The starting design is an 86-residue minibinder that lays its first and fourth helices against a plasmid stabilization system protein from Planctomycetia, or possibly one domain of it.

Target: MKARLTAHTESDLLRAIDWFDRLSLGLGDKFEAEFYLALERVKVNPESFAPDHTGYRPCRLKRFTAVLYFRIDASDVVVVGLFTSGENERGLQNRR

Starting design: QPSYFSELILIFILDLLQFYDNNPELREGSGLSFKEVLEIAQEVVSDYGDEIRKLADDDDDADAFWQVYDPQQEEFEKKLEEKANQ

In silico complex, binder last:
Amino acid sequence: MKARLTAHTESDLLRAIDWFDRLSLGLGDKFEAEFYLALERVKVNPESFAPDHTGYRPCRLKRFTAVLYFRIDASDVVVVGLFTSGENERGLQNRR
Amino acid sequence: QPSYFSELILIFILDLLQFYDNNPELREGSGLSFKEVLEIAQEVVSDYGDEIRKLADDDDDADAFWQVYDPQQEEFEKKLEEKANQ
Repeated sequence: MKARLTAHTESDLLRAIDWFDRLSLGLGDKFEAEFYLALERVKVNPESFAPDHTGYRPCRLKRFTAVLYFRIDASDVVVVGLFTSGENERGLQNRR
Repeated sequence: QPSYFSELILIFILDLLQFYDNNPELREGSGLSFKEVLEIAQEVVSDYGDEIRKLADDDDDADAFWQVYDPQQEEFEKKLEEKANQ
């Protein structure tokens, strides 16, 4: 399936990359790589990720305590958010 | 070049610090300096060294990573509260 990121997700991703890079140069690149590896897992079998209480489908990243949230929109995967450690995913309800 | 084990240690420390930064209730009530918070995060992660080494050696299952992380966050919260009461 094709995948796209909402503007909110792009902002979430840039913020996370910046956080990791400020504390260890090169770690932001590894975070970004894990994000896109997770997205590839979603694109292969998006239905295997059950919706949670947000109504969106979570996919956990490996190595980092971050979760991407997506919906299936006809033939597309739409990533609506990316939440890192301690962030409140309940704000997703306003991102429809 | 740090080993994968050493990289996971750093990532767990950074995950705890990010958790702290994202939770103003923890920051505003503590009176702790950043150095004190960092030291507590390092202490907590060191308590899980055996579990983290196993993650480094084993399969890259995201669920396994999160099973090791969650109790570290709980211990971190406890130690922050203990330090704030000193």

On the first helix, L10, I11, L14 and L17 cover a greasy target patch made of W19, F20, L23, L27 and F64. Binder E7 pairs with target K30, D15 hydrogen-bonds to target T65, and Q18, F19 and N22 follow the target loop from T84 to G86. The fourth helix sets F65, W66 and Y69 around target T65, while its D63 forms a salt bridge with target R60.

All structures and binding outcomes here come from evaluating computer-modelled interfaces, not from measurement. Each variant is built from, and compared with, the incumbent, the best design so far.

Binder L17 rests against target W19. What is the expected binding outcome of L to F at position 17?

Prediction: Probably unchanged binding. The new ring only grazes W19, and several contacts shift elsewhere. The extra aromatic surface seems to go unused, and L17 stays.

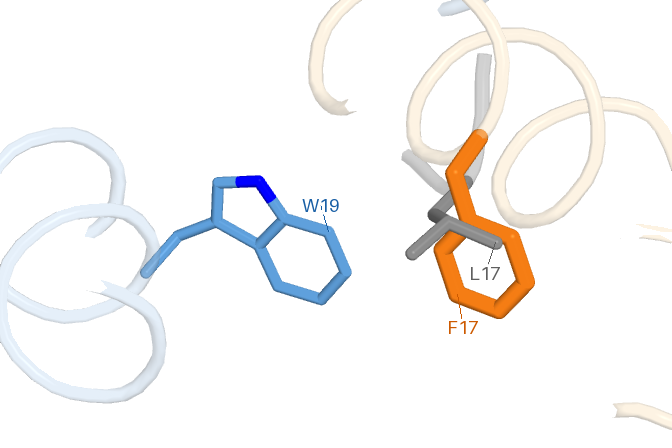
L to F at position 17 beside target W19, with the old side chain gray, the new one orange and target residues blue. Throughout, dashed lines are the polar contacts of just the one model drawn; only those that persist from model to model count as bonds in the text.

On the fourth helix, A62 touches target R60, and W66 lies across target R60, T65, A66 and V67. With A to Q at position 62 and W to Y at position 66, would the binder hold on more firmly?

Prediction: Yes, more firmly, and both mutations are kept. Q62 meets target K62, while Y66 stays against R60 and T65 and hydrogen-bonds to the target backbone at L61, F64 and A66. Tyrosine's hydroxyl plausibly suits this loop's exposed backbone, though either mutation could be responsible.

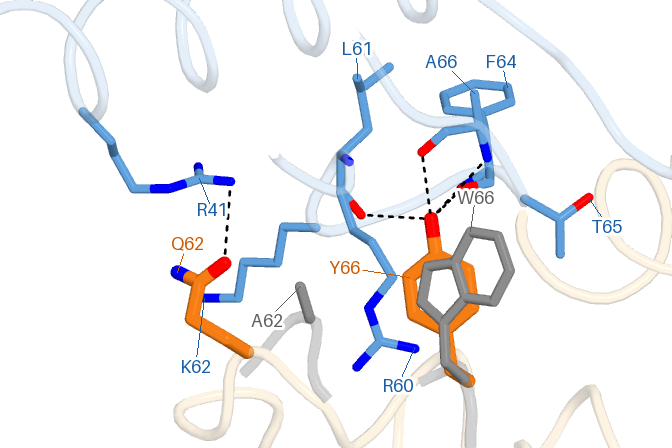
W to Y at position 66 and A to Q at position 62, with target R60 through K62 and F64 through A66.

Binder L8, on the first helix, makes no lasting contact with the target. Is L to F at position 8 an upgrade over the incumbent?

Prediction: No, it's a large downgrade, with no reliable bound structure. The contacts don't explain this, though a bulkier ring might disturb the binder's own packing.

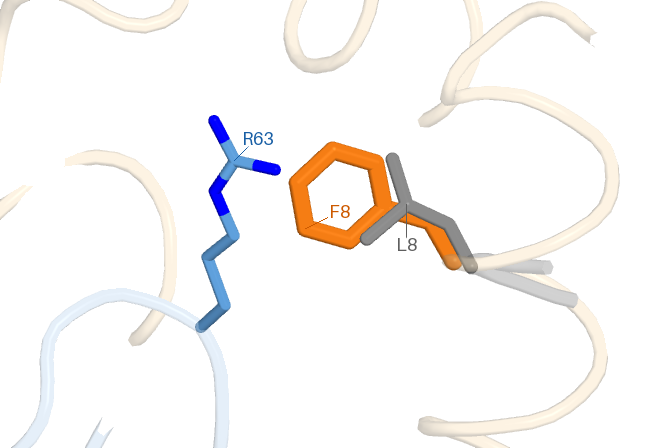
L to F at position 8, near target R63.

Binder D15 hydrogen-bonds to the side chain and backbone of target T65, and through its own backbone to S85. How is binding expected to respond to D to E at position 15?

Prediction: It probably improves, and E15 joins the incumbent. Glutamate keeps those bonds and also reaches target F20, while binder D21 settles against W19. The extra methylene seems to add packing without sacrificing the carboxylate's partners.

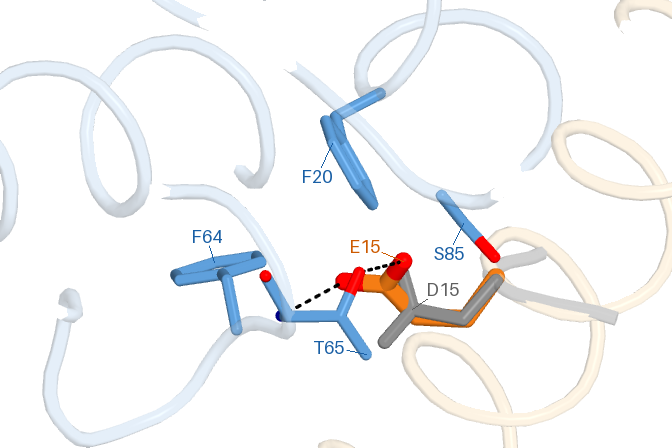
D to E at position 15, with target F20, F64, T65 and S85.

In the incumbent, N22 hydrogen-bonds to target T84 and the backbone of S85, and touches G86 and E87. Would N to Q at position 22 tighten the grip?

Prediction: No, it would loosen it. Q22 bonds to T84 and E87 but loses S85 and G86, and binder E15 also gives up its bond to S85. The longer amide may overshoot a loop that asparagine fits closely.

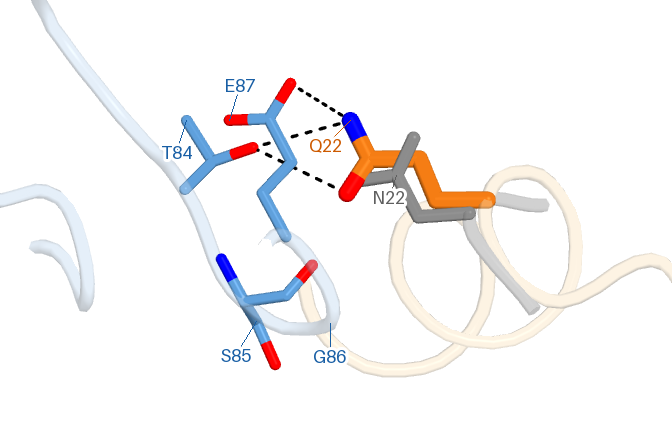
N to Q at position 22, along the target loop from T84 to E87.

The ring of binder F65 lies against target R63, F64 and T65. Does F to N at position 65 improve on the incumbent?

Prediction: No, it's a steep downgrade, and the complex cannot be modelled with confidence. In this version of the binder, a small amide apparently cannot make up for the ring's packing.

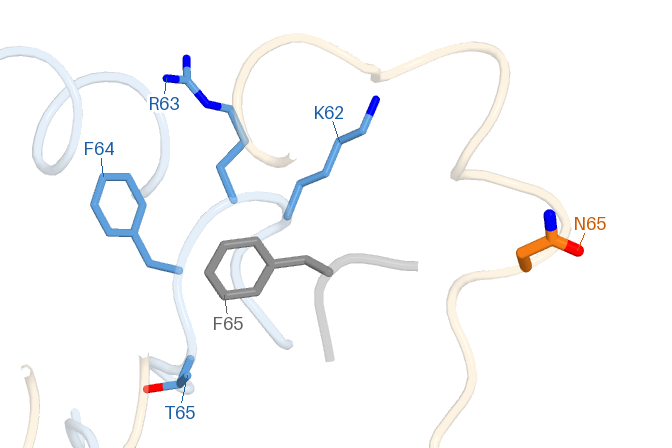
F to N at position 65, laid onto the incumbent's pose near target K62 through T65.

Binder G49 sits on the third helix without a regular target partner, while F65 leans on the target's R63 to T65 loop. What should we expect from G to E at position 49 with F to N at position 65?

Prediction: Probably much weaker binding, again without a trustworthy pose. The position 65 mutation does similar damage alone in this design, and E49 offers no rescue.

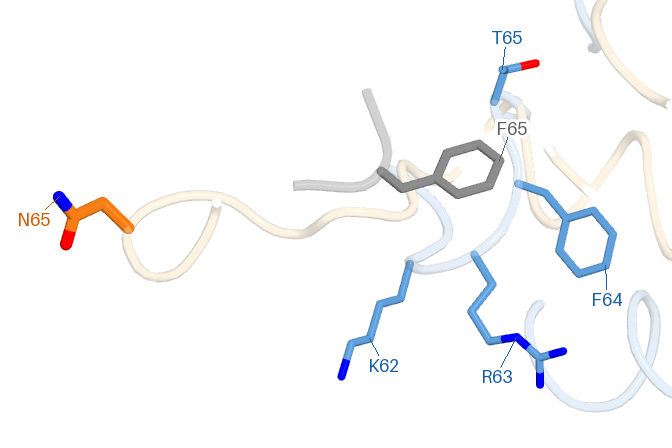
F to N at position 65, overlaid on the incumbent's pose beside target K62 through T65.

Binder E7 touches target L27 and forms a salt bridge with K30, while Q73 just brushes target S85. Would E to L at position 7 and Q to D at position 73 give a firmer hold?

Prediction: No, a far weaker one, with no dependable placement on the target. Leucine cannot pair with lysine's charge, which is a plausible cause, but D73 may share the blame.

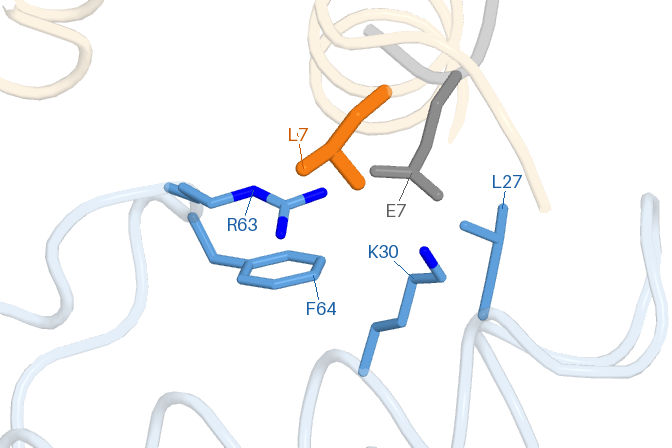
E to L at position 7, placed on the incumbent's pose with target L27, K30, R63 and F64.

Binder I13 only skims target L23, whereas F65 contacts target R63 through T65. Is I to E at position 13 with F to P at position 65 an upgrade?

Prediction: No, it's a severe downgrade, and no convincing complex emerges. Proline removes the ring and tends to break helices, while E13 puts charge near a greasy patch. Either could matter.

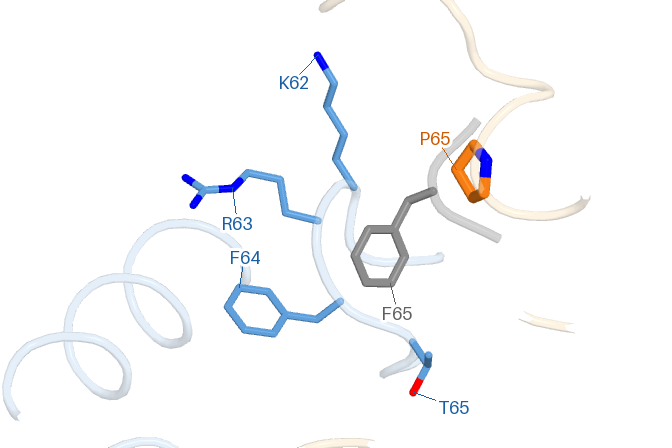
F to P at position 65, superimposed on the incumbent's pose near target K62 through T65.

Binder F65 still covers target R63, F64 and T65. What is the likely outcome of F to A at position 65?

Prediction: Probably sharply diminished binding, with the pose left uncertain. Alanine favors helices, so lost side-chain contact is a likelier explanation here than a broken helix.

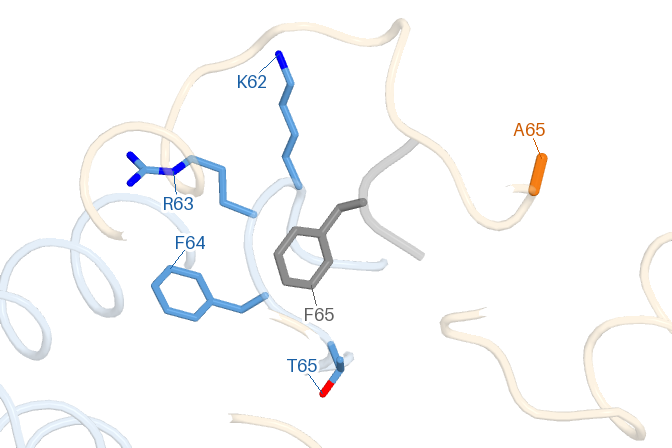
F to A at position 65, set into the incumbent's pose by target K62 through T65.

Binder I11 nestles against target L27 and F64. With I to A at position 11, would the binder hold more tightly?

Prediction: No, far less tightly, and the modelling finds no secure arrangement. A methyl group is probably too small to fill the space between these hydrophobic residues.

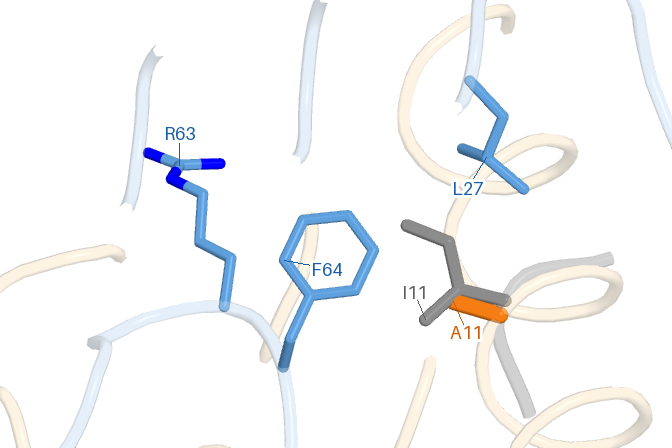
I to A at position 11, with target L27, R63 and F64.

In the incumbent's model, L10 lightly touches target S24 and L27, and Q62 has no consistent partner. Are L to I at position 10 and Q to I at position 62 a step up?

Prediction: Yes, it's an upgrade, and both carry forward. I10 sits against target S24, and I62 against R60 and K62, although binder Y66 loses its bond to F64. Arginine and lysine have long hydrocarbon stems that isoleucine may exploit, but the two mutations' contributions cannot be separated.

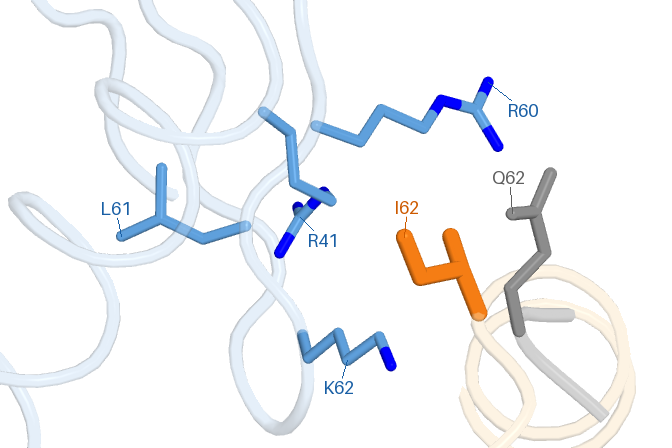
Q to I at position 62, with target R41, R60, L61 and K62.

Binder I13 grazes target L23, E15 touches F20 and bonds to T65 and S85, and E77 has no stable target contact. What should follow from I to V at position 13, E to M at position 15 and E to G at position 77?

Prediction: Probably greatly diminished binding. M15 lies against target F64 and T65 but loses the hydrogen bonds to T65, and neither V13 nor G77 engages the target. Those missing bonds are a likely cause, though glycine may also weaken the fourth helix.

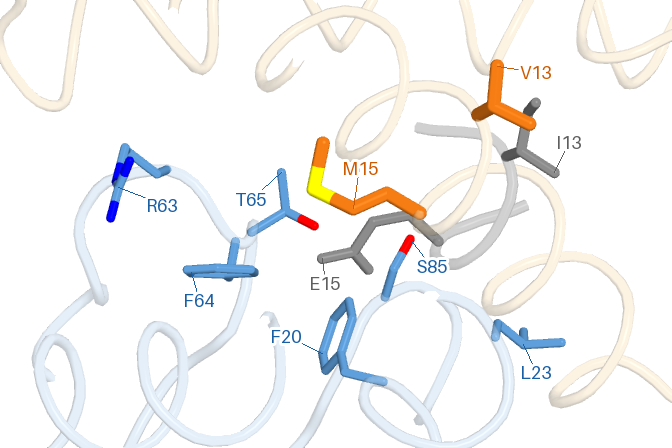
E to M at position 15 and I to V at position 13, with target F20, L23, F64, T65 and S85.

Binder E15 is hydrogen-bonded to target T65 and S85, while L26, on the second helix, has no regular target contact. Would E to Y at position 15 and L to N at position 26 strengthen the hold?

Prediction: No, they would weaken it greatly, leaving no credible bound pose. Tyrosine may be too bulky for the carboxylate's site, and N26 could separately unsettle the binder's fold.

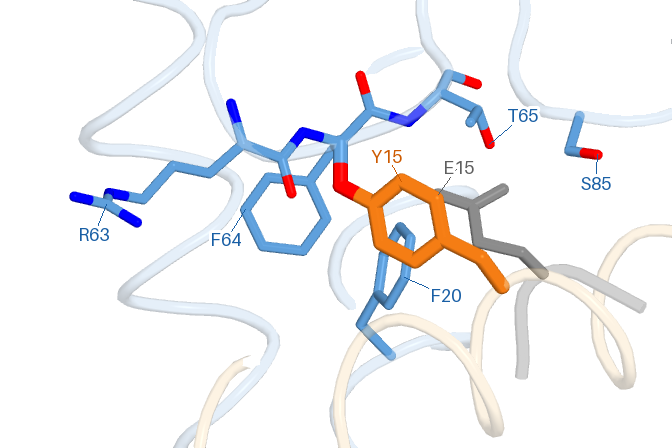
E to Y at position 15, with target F20, R63 through T65, and S85.

Binder P71 lies within the fourth helix, clear of the target. Is P to R at position 71 an upgrade?

Prediction: Yes, it's an upgrade, and R71 is kept despite making no lasting target contact. Binder D63 regains its salt bridge with target R60, and Y66 bonds to the backbone of L61 and F64 in place of T65, while N22 loses its bond to T84. Removing proline may let the helix present its binding face better.

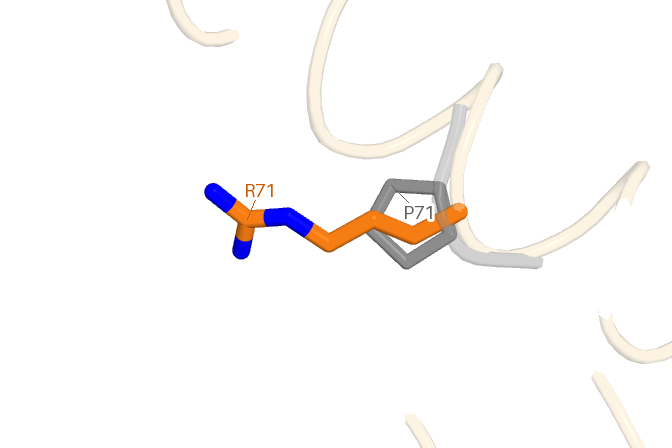
P to R at position 71, with no target residue close enough to draw.

Binder Y69 touches target T65 and S85 and hydrogen-bonds to the latter. What is the expected effect of Y to H at position 69?

Prediction: Probably little change in binding, so Y69 remains. Histidine makes the same contacts, suggesting that either polar ring can do this job.

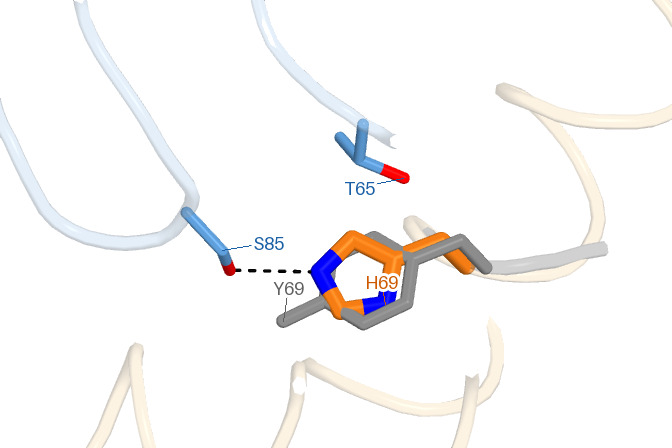
Y to H at position 69, beside target T65 and S85.

Binder I11 fills the space by target L27 and F64. Would I to P at position 11 make for a firmer grip?

Prediction: No, a much weaker one, with no well-defined complex. Like alanine, proline probably leaves the hydrophobic site underfilled, and it may also kink the first helix.

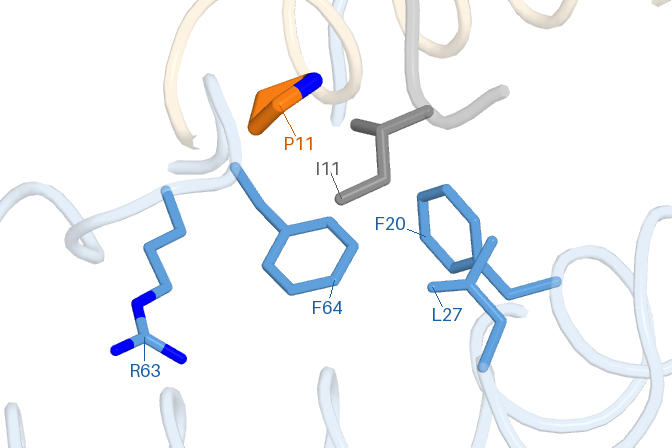
I to P at position 11, with target F20, L27, R63 and F64.

Binder S6 has no persistent target partner, F65 rests on target R63 through T65, and Y69 contacts T65 and S85. Do S to E at position 6, F to N at position 65 and Y to H at position 69 improve on the incumbent?

Prediction: Yes, it's an upgrade, and all three are kept. N65 hydrogen-bonds to the backbone of target R63, H69 preserves tyrosine's contacts, and E6 stays off the target. R63 gains a salt bridge with binder E7 and loses one with D59, while binder I62 leaves R60.

Asparagine at 65 was predicted to be very damaging earlier, so its effect appears to depend on context. The accompanying mutations, or those since adopted at positions 10, 62 and 71, may allow a backbone bond to replace ring packing, but no variant isolates the cause.

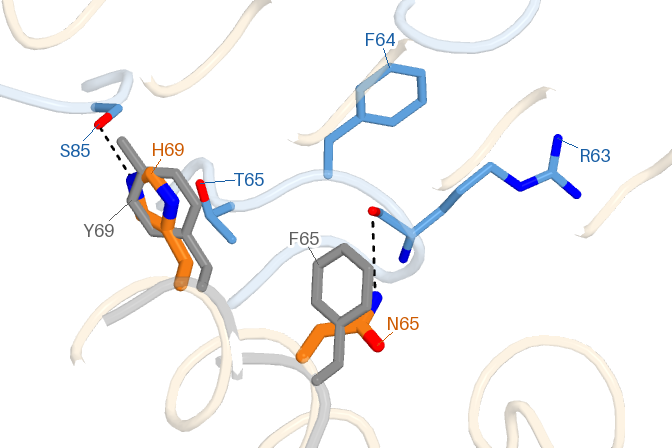
Y to H at position 69 and F to N at position 65, with target R63, F64, T65 and S85.

This last variant is the best overall, with a confidently modelled interface and far better predicted binding than the start. It carries E6, I10, E15, I62, N65, Y66, H69 and R71.

Final design: QPSYFEELIIIFILELLQFYDNNPELREGSGLSFKEVLEIAQEVVSDYGDEIRKLADDDDDIDANYQVHDRQQEEFEKKLEEKANQ

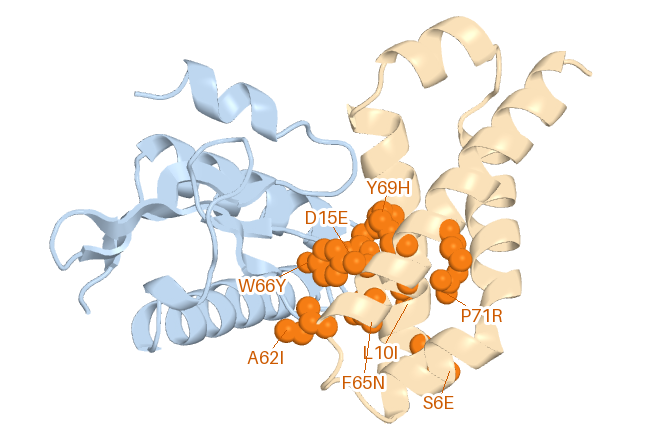
The final complex, with the target pale blue, the binder pale orange and side chains that differ from the start as orange spheres.

For this target, the predictions favor a hydrophobic helix face flanked by well-placed polar groups. On the binder's first helix, that means isoleucine at 11 against target L27 and F64, supported by nonpolar side chains at 10, 14 and 17. They favor glutamate at 15 for target T65 and F20, asparagine at 22 for the S85 loop and, less certainly, an acid at 7 for K30 and R63.

On the fourth helix, the favored design has isoleucine at 62 against target K62, aspartate at 63 for R60, tyrosine at 66 bonding to the loop backbone, and tyrosine or histidine at 69 for S85. Position 65 does well with phenylalanine, and with asparagine only in the final combination.

The predictions argue against proline in either binding helix, alanine at 11 or 65, phenylalanine at 8 and glutamine at 22. Replacing the carboxylate at 15 also looks risky, although both such variants carry other mutations.